# Minibinder edits against a TfoX C-terminal domain-containing protein

The target was a bacterial TfoX C-terminal domain-containing protein.

Target sequence: MKQNRKLIELRNIGKKIAVRLNEVGIFSENELRVIGPAEAHRMIKKKYANEVLPVCYYLYSFEGALKDKHWNEIDENRKRELRNQIS

Starting binder: VVDYDEYIEELESGAGLSPSERIKRALRAASDVVYQLQNEDLSPEEERRLQESAVRLENILERAREELAQ

This is the structural model for those sequences.
């Protein structure tokens, strides 16, 4: 079984992002994995509808956190898939 | 660089640059912006500005990639 890390232990996840994940009910790596990067992004966007949310700082960062990759190392085809899921 | 506004405005105007050059510059700037968002202790205003800069750079990338794809 993979270790269930705290959010702030994940690559790409800093304090602000961890707080915003907490605010939508996500508190651990396993919870982020179950919800998925696209749904997590949409849940935060719904709560912060009047703010701009860059996909490289949110969506791609969530994907990278689960894959232990820097957000800009995600395959371009996968980035496109993720963007389509939050359209 | 904390203030990306002039650099982004130049890229948004096209700056007489090819789409490939605009992509290259926008990717470098986006990497720098996100690095600061991830790793620096920013005021709420600094964070807001950097997030806005990141979105503008993402738009530049999208438009330049569309130009290359015709």
């Amino acid at each position: 079984m993979k270790q269930n890390r705290k959010l702030i232990e994940l690559r790409n996840i800093g304090k602000k992002i961890a707080v915003r994940l907490n605010e939508v009910g996500i508190f651990s790596e396993n919870e982020l994995r179950v919800i998925g990067p696209a749904e997590a992004h949409r849940m935060i966007k719904k709560k912060y509808a009047n703010e701009v949310l860059p996909v490289c700082y949110y969506l791609y960062s969530f994907e990278g956190a689960l894959k232990d990759k820097h957000w800009n190392e995600i395959d371009e085809n996968r980035k496109r898939e993720l963007r389509n899921q939050i359209s | 660089v904390v203030d990306y506004d002039e650099y982004i405005e130049e890229l948004e105007s096209g700056a007489g640059l090819s789409p490939s050059e605009r992509i290259k510059r926008a990717l470098r700037a986006a990497s720098d912006v996100v690095y600061q968002l991830q790793n620096e202790d920013l005021s709420p205003e600094e964070e807001r500005r950097l997030q806005e800069s990141a979105v503008r750079l993402e738009n530049i990338l999208e438009r330049a990639r569309e130009e290359l794809a015709q």

All structures and binding outcomes here were computed, not measured.

## Trial 1: Ala34 and Leu51

The binder received alanine in place of Val34, which touched target Cys56 and Trp71, and leucine in place of Gln51, which lay against target Pro54 and Tyr57 and hydrogen-bonded to Tyr58. The pair was predicted to impair binding severely. No reliable bound structure emerged, though lost packing or a lost hydrogen bond could have been responsible.

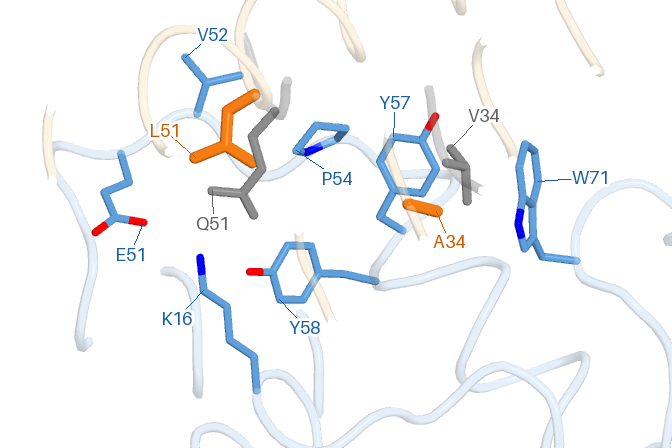
Leucine in place of Gln51 and alanine in place of Val34, with old side chains gray, new ones orange and target residues, including Pro54, Tyr57 and Trp71, blue. In every panel, a dashed line is a polar contact in that particular model; the description keeps to bonds found in a majority of the models.

## Trial 2: Lys30 and Lys51

Lysine went in place of both Ala30, which grazed target Trp71, and Gln51, the partner of target Pro54, Tyr57 and Tyr58. Predicted binding was greatly impaired. The binder could not be placed with confidence, perhaps because charges suited these largely nonpolar surroundings poorly.

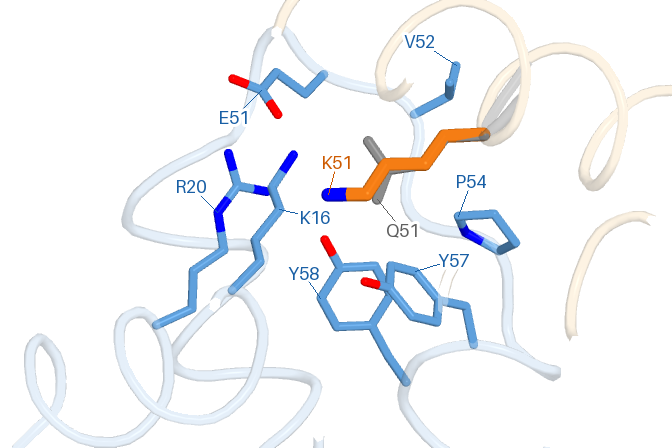
Lysine in place of Gln51, overlaid on the earlier pose near target Pro54, Tyr57 and Tyr58.

## Trial 3: Val37 and Tyr58

This trial put valine in place of Leu37, which met target Tyr57 through packing and a backbone hydrogen bond, and tyrosine in place of Glu58, which touched target Pro54 and hydrogen-bonded to the backbone of Val55 and Cys56. The edits were predicted to impair binding sharply. The complex was uncertain, but tyrosine probably could not reproduce the carboxylate's hydrogen bonds.

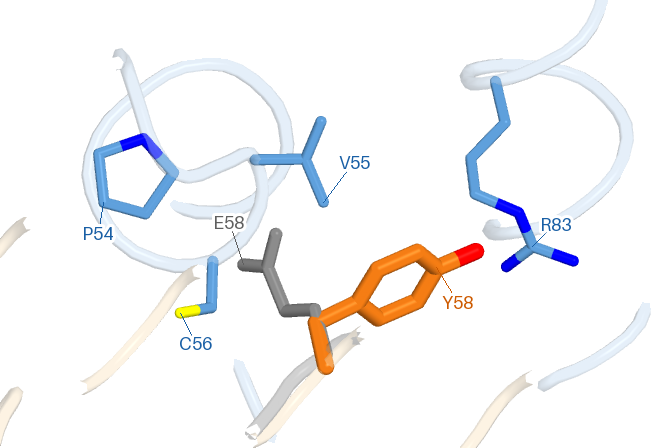
Tyrosine in place of Glu58, overlaid on the earlier pose beside target Pro54, Val55 and Cys56.

## Trial 4: Phe31 and Met51

Phenylalanine was tried in place of Ser31, which brushed target Trp71 and Asn72, with methionine in place of Gln51, which contacted target Pro54, Tyr57 and Tyr58. Together they were predicted to impair binding. There were no dependable contacts to explain why.

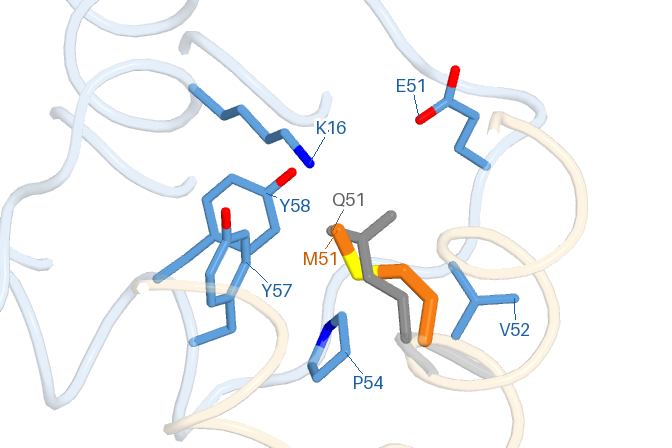
Methionine in place of Gln51, near target Pro54, Tyr57 and Tyr58.

## Trial 5: Val31

The starting binder next took valine in place of Ser31, the light contact with target Trp71 and Asn72. This was predicted to improve binding, and the variant became the current lead. Val31 settled against both residues, and binder Gln38 gained a hydrogen bond to the backbone of target Asn12. A compact nonpolar group probably filled space that serine had left open.

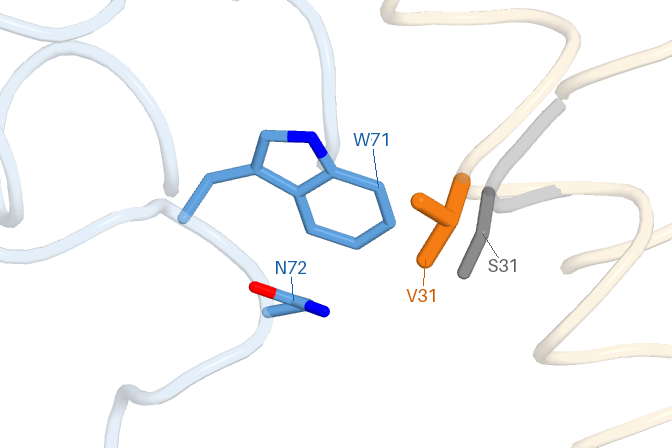
Valine in place of Ser31, beside target Trp71 and Asn72.

## Trial 6: Leu30 and Arg58

Leucine went in place of Ala30, at the edge of target Trp71, and arginine in place of Glu58, which held the backbone of target Val55 and Cys56. A large impairment of binding was predicted, with no trustworthy bound arrangement. Arginine's side chain cannot accept hydrogen bonds from backbone amides, a plausible cause that this pair did not isolate.

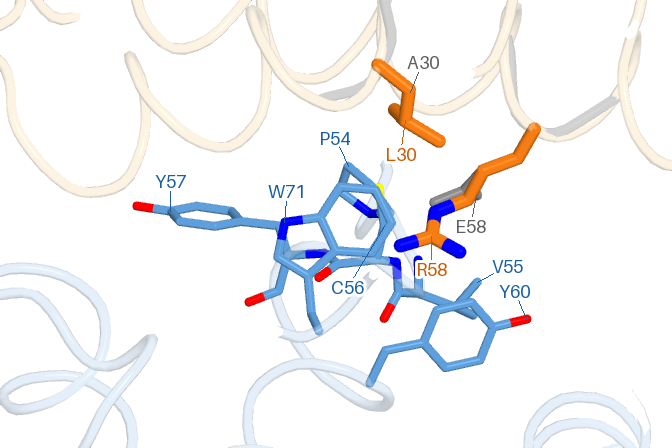
Arginine in place of Glu58 and leucine in place of Ala30, overlaid on the earlier pose near target Val55, Cys56 and Trp71.

## Trial 7: Ser32 and Asn51

The edits were serine in place of Asp32, which had no lasting target contact, and asparagine in place of Gln51, which reached target Pro54, Tyr57 and Tyr58. They were predicted to improve binding, and both entered the current lead. Ser32 stayed clear of the target and Asn51 kept only Pro54, so the contacts did not explain the gain.

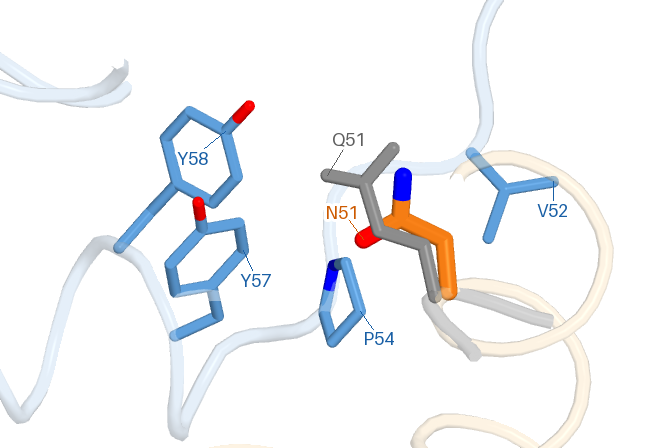
Asparagine in place of Gln51, near target Val52, Pro54, Tyr57 and Tyr58.

## Trial 8: Phe51

Phenylalanine was put in place of Asn51, which rested on target Pro54. This edit alone was predicted to impair binding heavily. The binder's placement became unreliable, possibly because the ring was too bulky for the site.

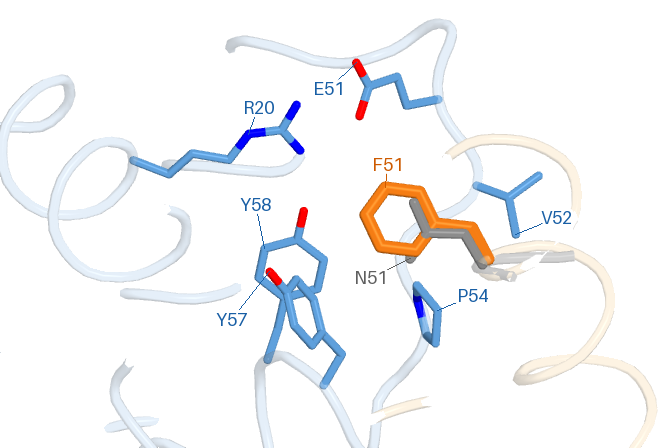
Phenylalanine in place of Asn51, near target Pro54, Tyr57 and Tyr58.

## Trial 9: Asn27 and Arg38

The binder took asparagine in place of Leu27, which lacked a consistent target contact, and arginine in place of Gln38, which touched target Tyr57 and hydrogen-bonded to the Asn12 backbone. Predicted binding improved greatly, and both edits were carried forward.

Arg38 lay along target Asn12 and Gly14, while Asn27 skimmed target Asn72. Binder Asn51 and Arg65 also gained contacts with target Val52 and Glu76, respectively. Arginine's reach may have suited the Asn12 loop, although the credit belonged to the pair.

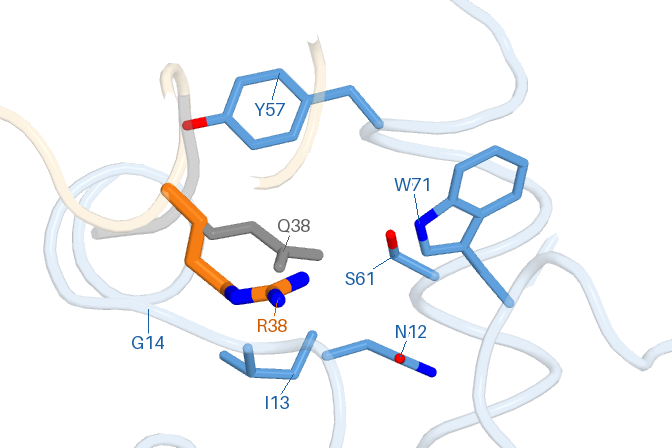
Arginine in place of Gln38, near target Asn12, Gly14 and Tyr57.

## Trial 10: Ile34 and Leu47

Isoleucine went in place of Val34, which sat against target Cys56, Tyr57 and Trp71, and leucine in place of Glu47, which formed a salt bridge with target Lys16. The combination was predicted to impair binding strongly. Ile34 kept the same neighbours, but Leu47 only grazed target Glu51, and contacts shifted elsewhere. The missing salt bridge or crowding by isoleucine could have been the cause.

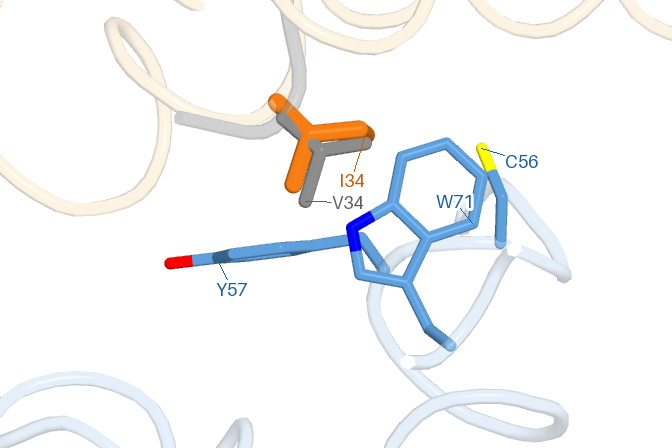
Isoleucine in place of Val34, beside target Cys56, Tyr57 and Trp71.

## Trial 11: Gln52

Glutamine was tried in place of Glu52, which made faint contact with target Val52. Predicted binding was essentially unchanged, and the current lead stood. Gln52 made the same faint contact, suggesting that the charge mattered little.

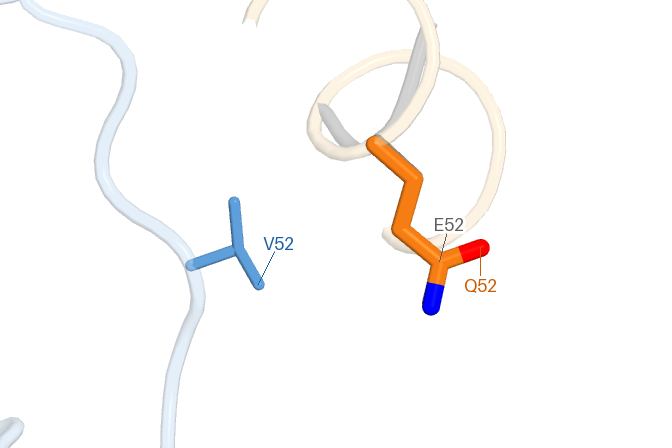
Glutamine in place of Glu52, beside target Val52.

## Trial 12: Gln27

This trial put glutamine in place of Asn27, which just reached target Asn72. Binding was predicted to stay about level, and the edit was not kept. The longer amide still only brushed Asn72, as might be expected at the interface's rim.

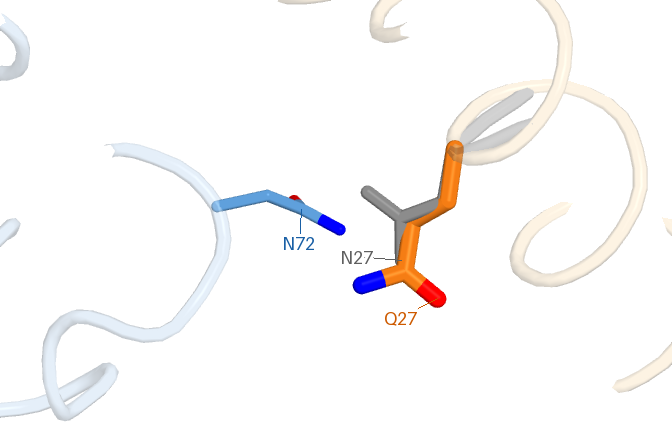
Glutamine in place of Asn27, beside target Asn72.

## Trial 13: Tyr34 and Tyr37

Tyrosine went in place of both Val34, which contacted target Cys56, Tyr57 and Trp71, and Leu37, which leaned on and hydrogen-bonded to target Tyr57. The result was a severe impairment of predicted binding.

Tyr34 traded target Cys56 for Asn12, bonding to its backbone. Tyr37 touched target Lys16, Ile17 and Tyr57 and hydrogen-bonded to Tyr58, but the backbone bond to Tyr57 disappeared. Binder Val31 and Glu58 lost packing with target His70 and Cys56, respectively, so the rings probably made their new contacts by disturbing the existing fit.

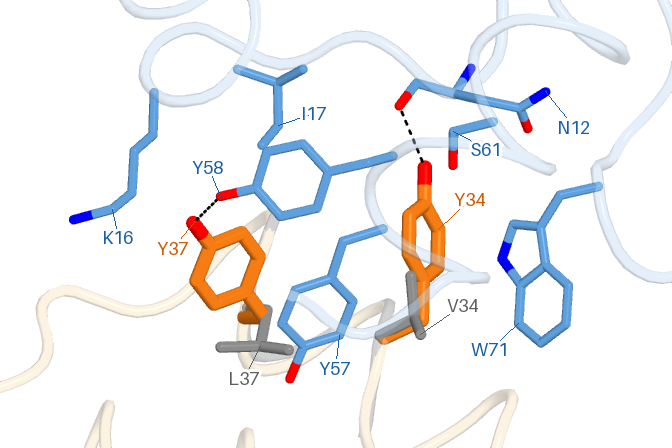
Tyrosine in place of Val34 and Leu37, near target Asn12, Lys16, Tyr57 and Trp71.

## Trial 14: Leu27 and Thr38

Leucine returned in place of Asn27, a marginal neighbour of target Asn72, with threonine in place of Arg38, which covered target Asn12 and Gly14. These edits were predicted to impair binding. Leu27 met target Trp71, but Thr38 only skimmed target Asn12, Gly14 and Tyr57. Binder Asn51 and Arg65 also lost their packing with target Val52 and Glu76. Threonine may have been too short to engage the loop.

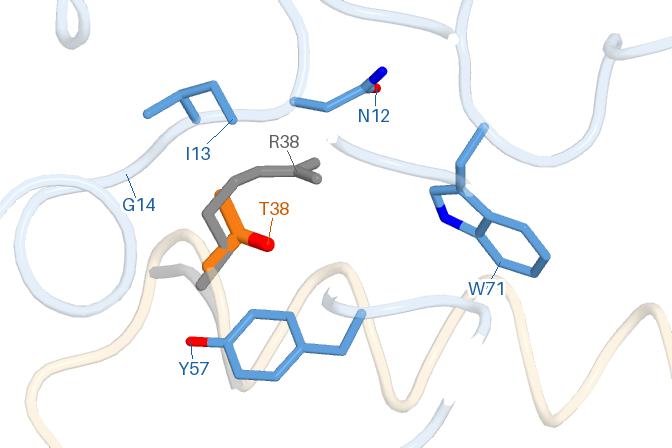
Threonine in place of Arg38, near target Asn12, Gly14 and Tyr57.

## Trial 15: Asp58

The sole edit was aspartate in place of Glu58, which lay across target Pro54, Val55 and Cys56 and hydrogen-bonded to the Val55 and Cys56 backbone. It was predicted to impair binding. Asp58 retained packing and hydrogen bonding with Val55 only. Since the charge was unchanged, the likely problem was reach.

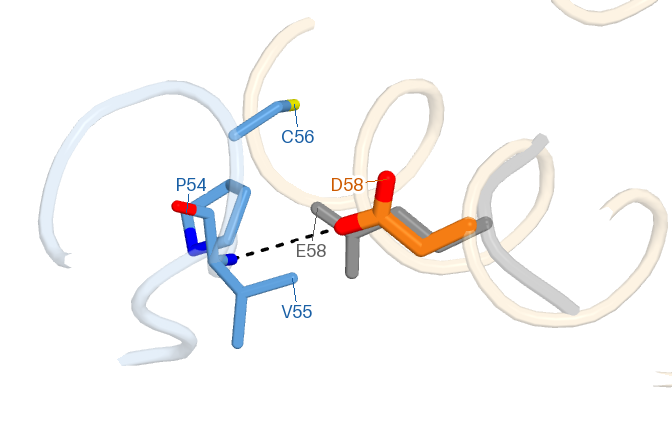
Aspartate in place of Glu58, beside target Pro54, Val55 and Cys56.

## Trial 16: Ile30

Isoleucine went in place of Ala30, which scarcely met target Trp71. Little change in binding was predicted, and the current lead was retained. Ile30 nestled against target Cys56 and Trp71, but binder Val31, Val34 and Glu58 lost packing with target His70, Tyr57 and Val55, respectively. Gains and losses seemed to cancel.

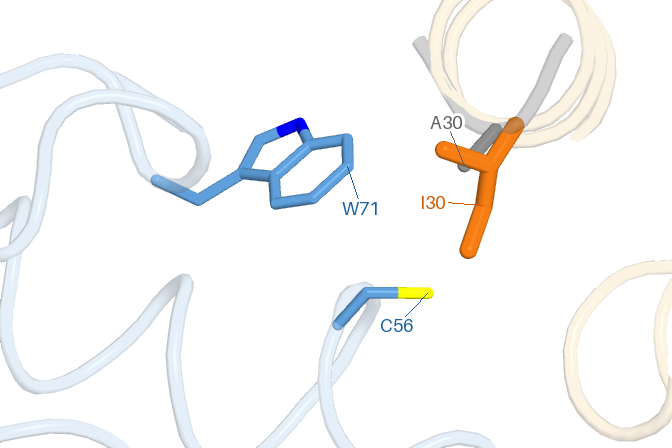
Isoleucine in place of Ala30, beside target Cys56 and Trp71.

## Trial 17: Ala13 and Phe51

The binder received alanine in place of Ser13, a first-helix residue without stable target contacts, and phenylalanine in place of Asn51, which touched target Val52 and Pro54. The pair was predicted to impair binding greatly.

Ala13 remained off the interface, while Phe51 met target Lys16, Pro54 and Tyr57. Binder Leu37 lost its backbone bond to Tyr57, and binder Arg38 left target Gly14 and bonded to the backbone of Asn12 and Tyr57. Given trial 8, the ring was the likelier cause.

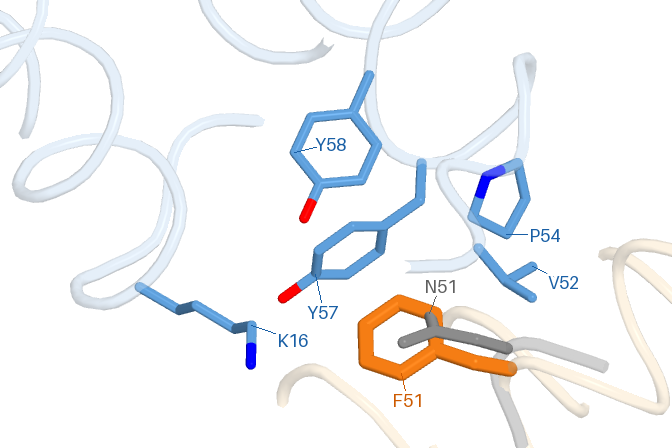
Phenylalanine in place of Asn51, near target Lys16, Pro54 and Tyr57.

## The final design and what the predictions favored

The best design came from trial 9 and was predicted to bind far better than the start. It carried asparagine in place of Leu27, valine in place of Ser31, serine in place of Asp32, arginine in place of Gln38 and asparagine in place of Gln51.

Final binder: VVDYDEYIEELESGAGLSPSERIKRANRAAVSVVYQLRNEDLSPEEERRLNESAVRLENILERAREELAQ

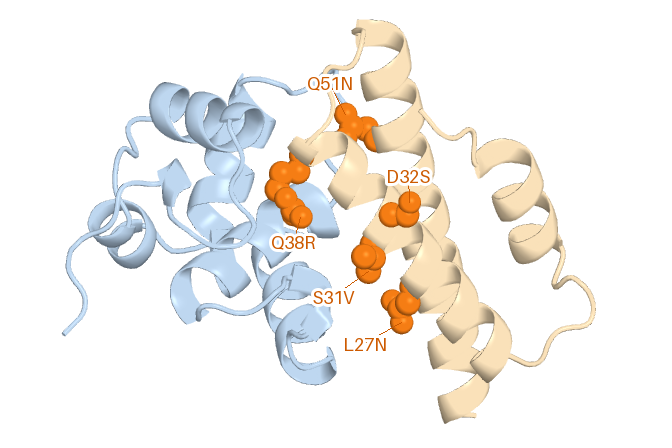
The final complex, with the target pale blue, the binder pale orange and side chains that differ from the start as orange spheres.

On the binder's second helix, the predictions favored modest nonpolar side chains: Val31 against target His70, Trp71 and Asn72, Val34 against target Cys56, Tyr57 and Trp71, and Leu37 against target Tyr57. They also favored the long Arg38 beside the target's Asn12 loop, although it was never edited alone.

On the third helix, they favored Glu58, long enough to bond to the backbone of target Val55 and Cys56, and a small polar residue at position 51, which joined binder Ala54 and Val55 around target Pro54. Salt bridges from binder Glu47 to target Lys16 and from binder Arg65 to target Glu76 flanked this patch.

Conservative edits at binder positions 27 and 52 made little predicted difference. The predictions disfavored phenylalanine at 51 and a shorter acid at 58 and, on the evidence of paired edits only, replacing Val34, Leu37 or Glu47. Added bulk that made new contacts at the expense of existing ones brought no predicted gain.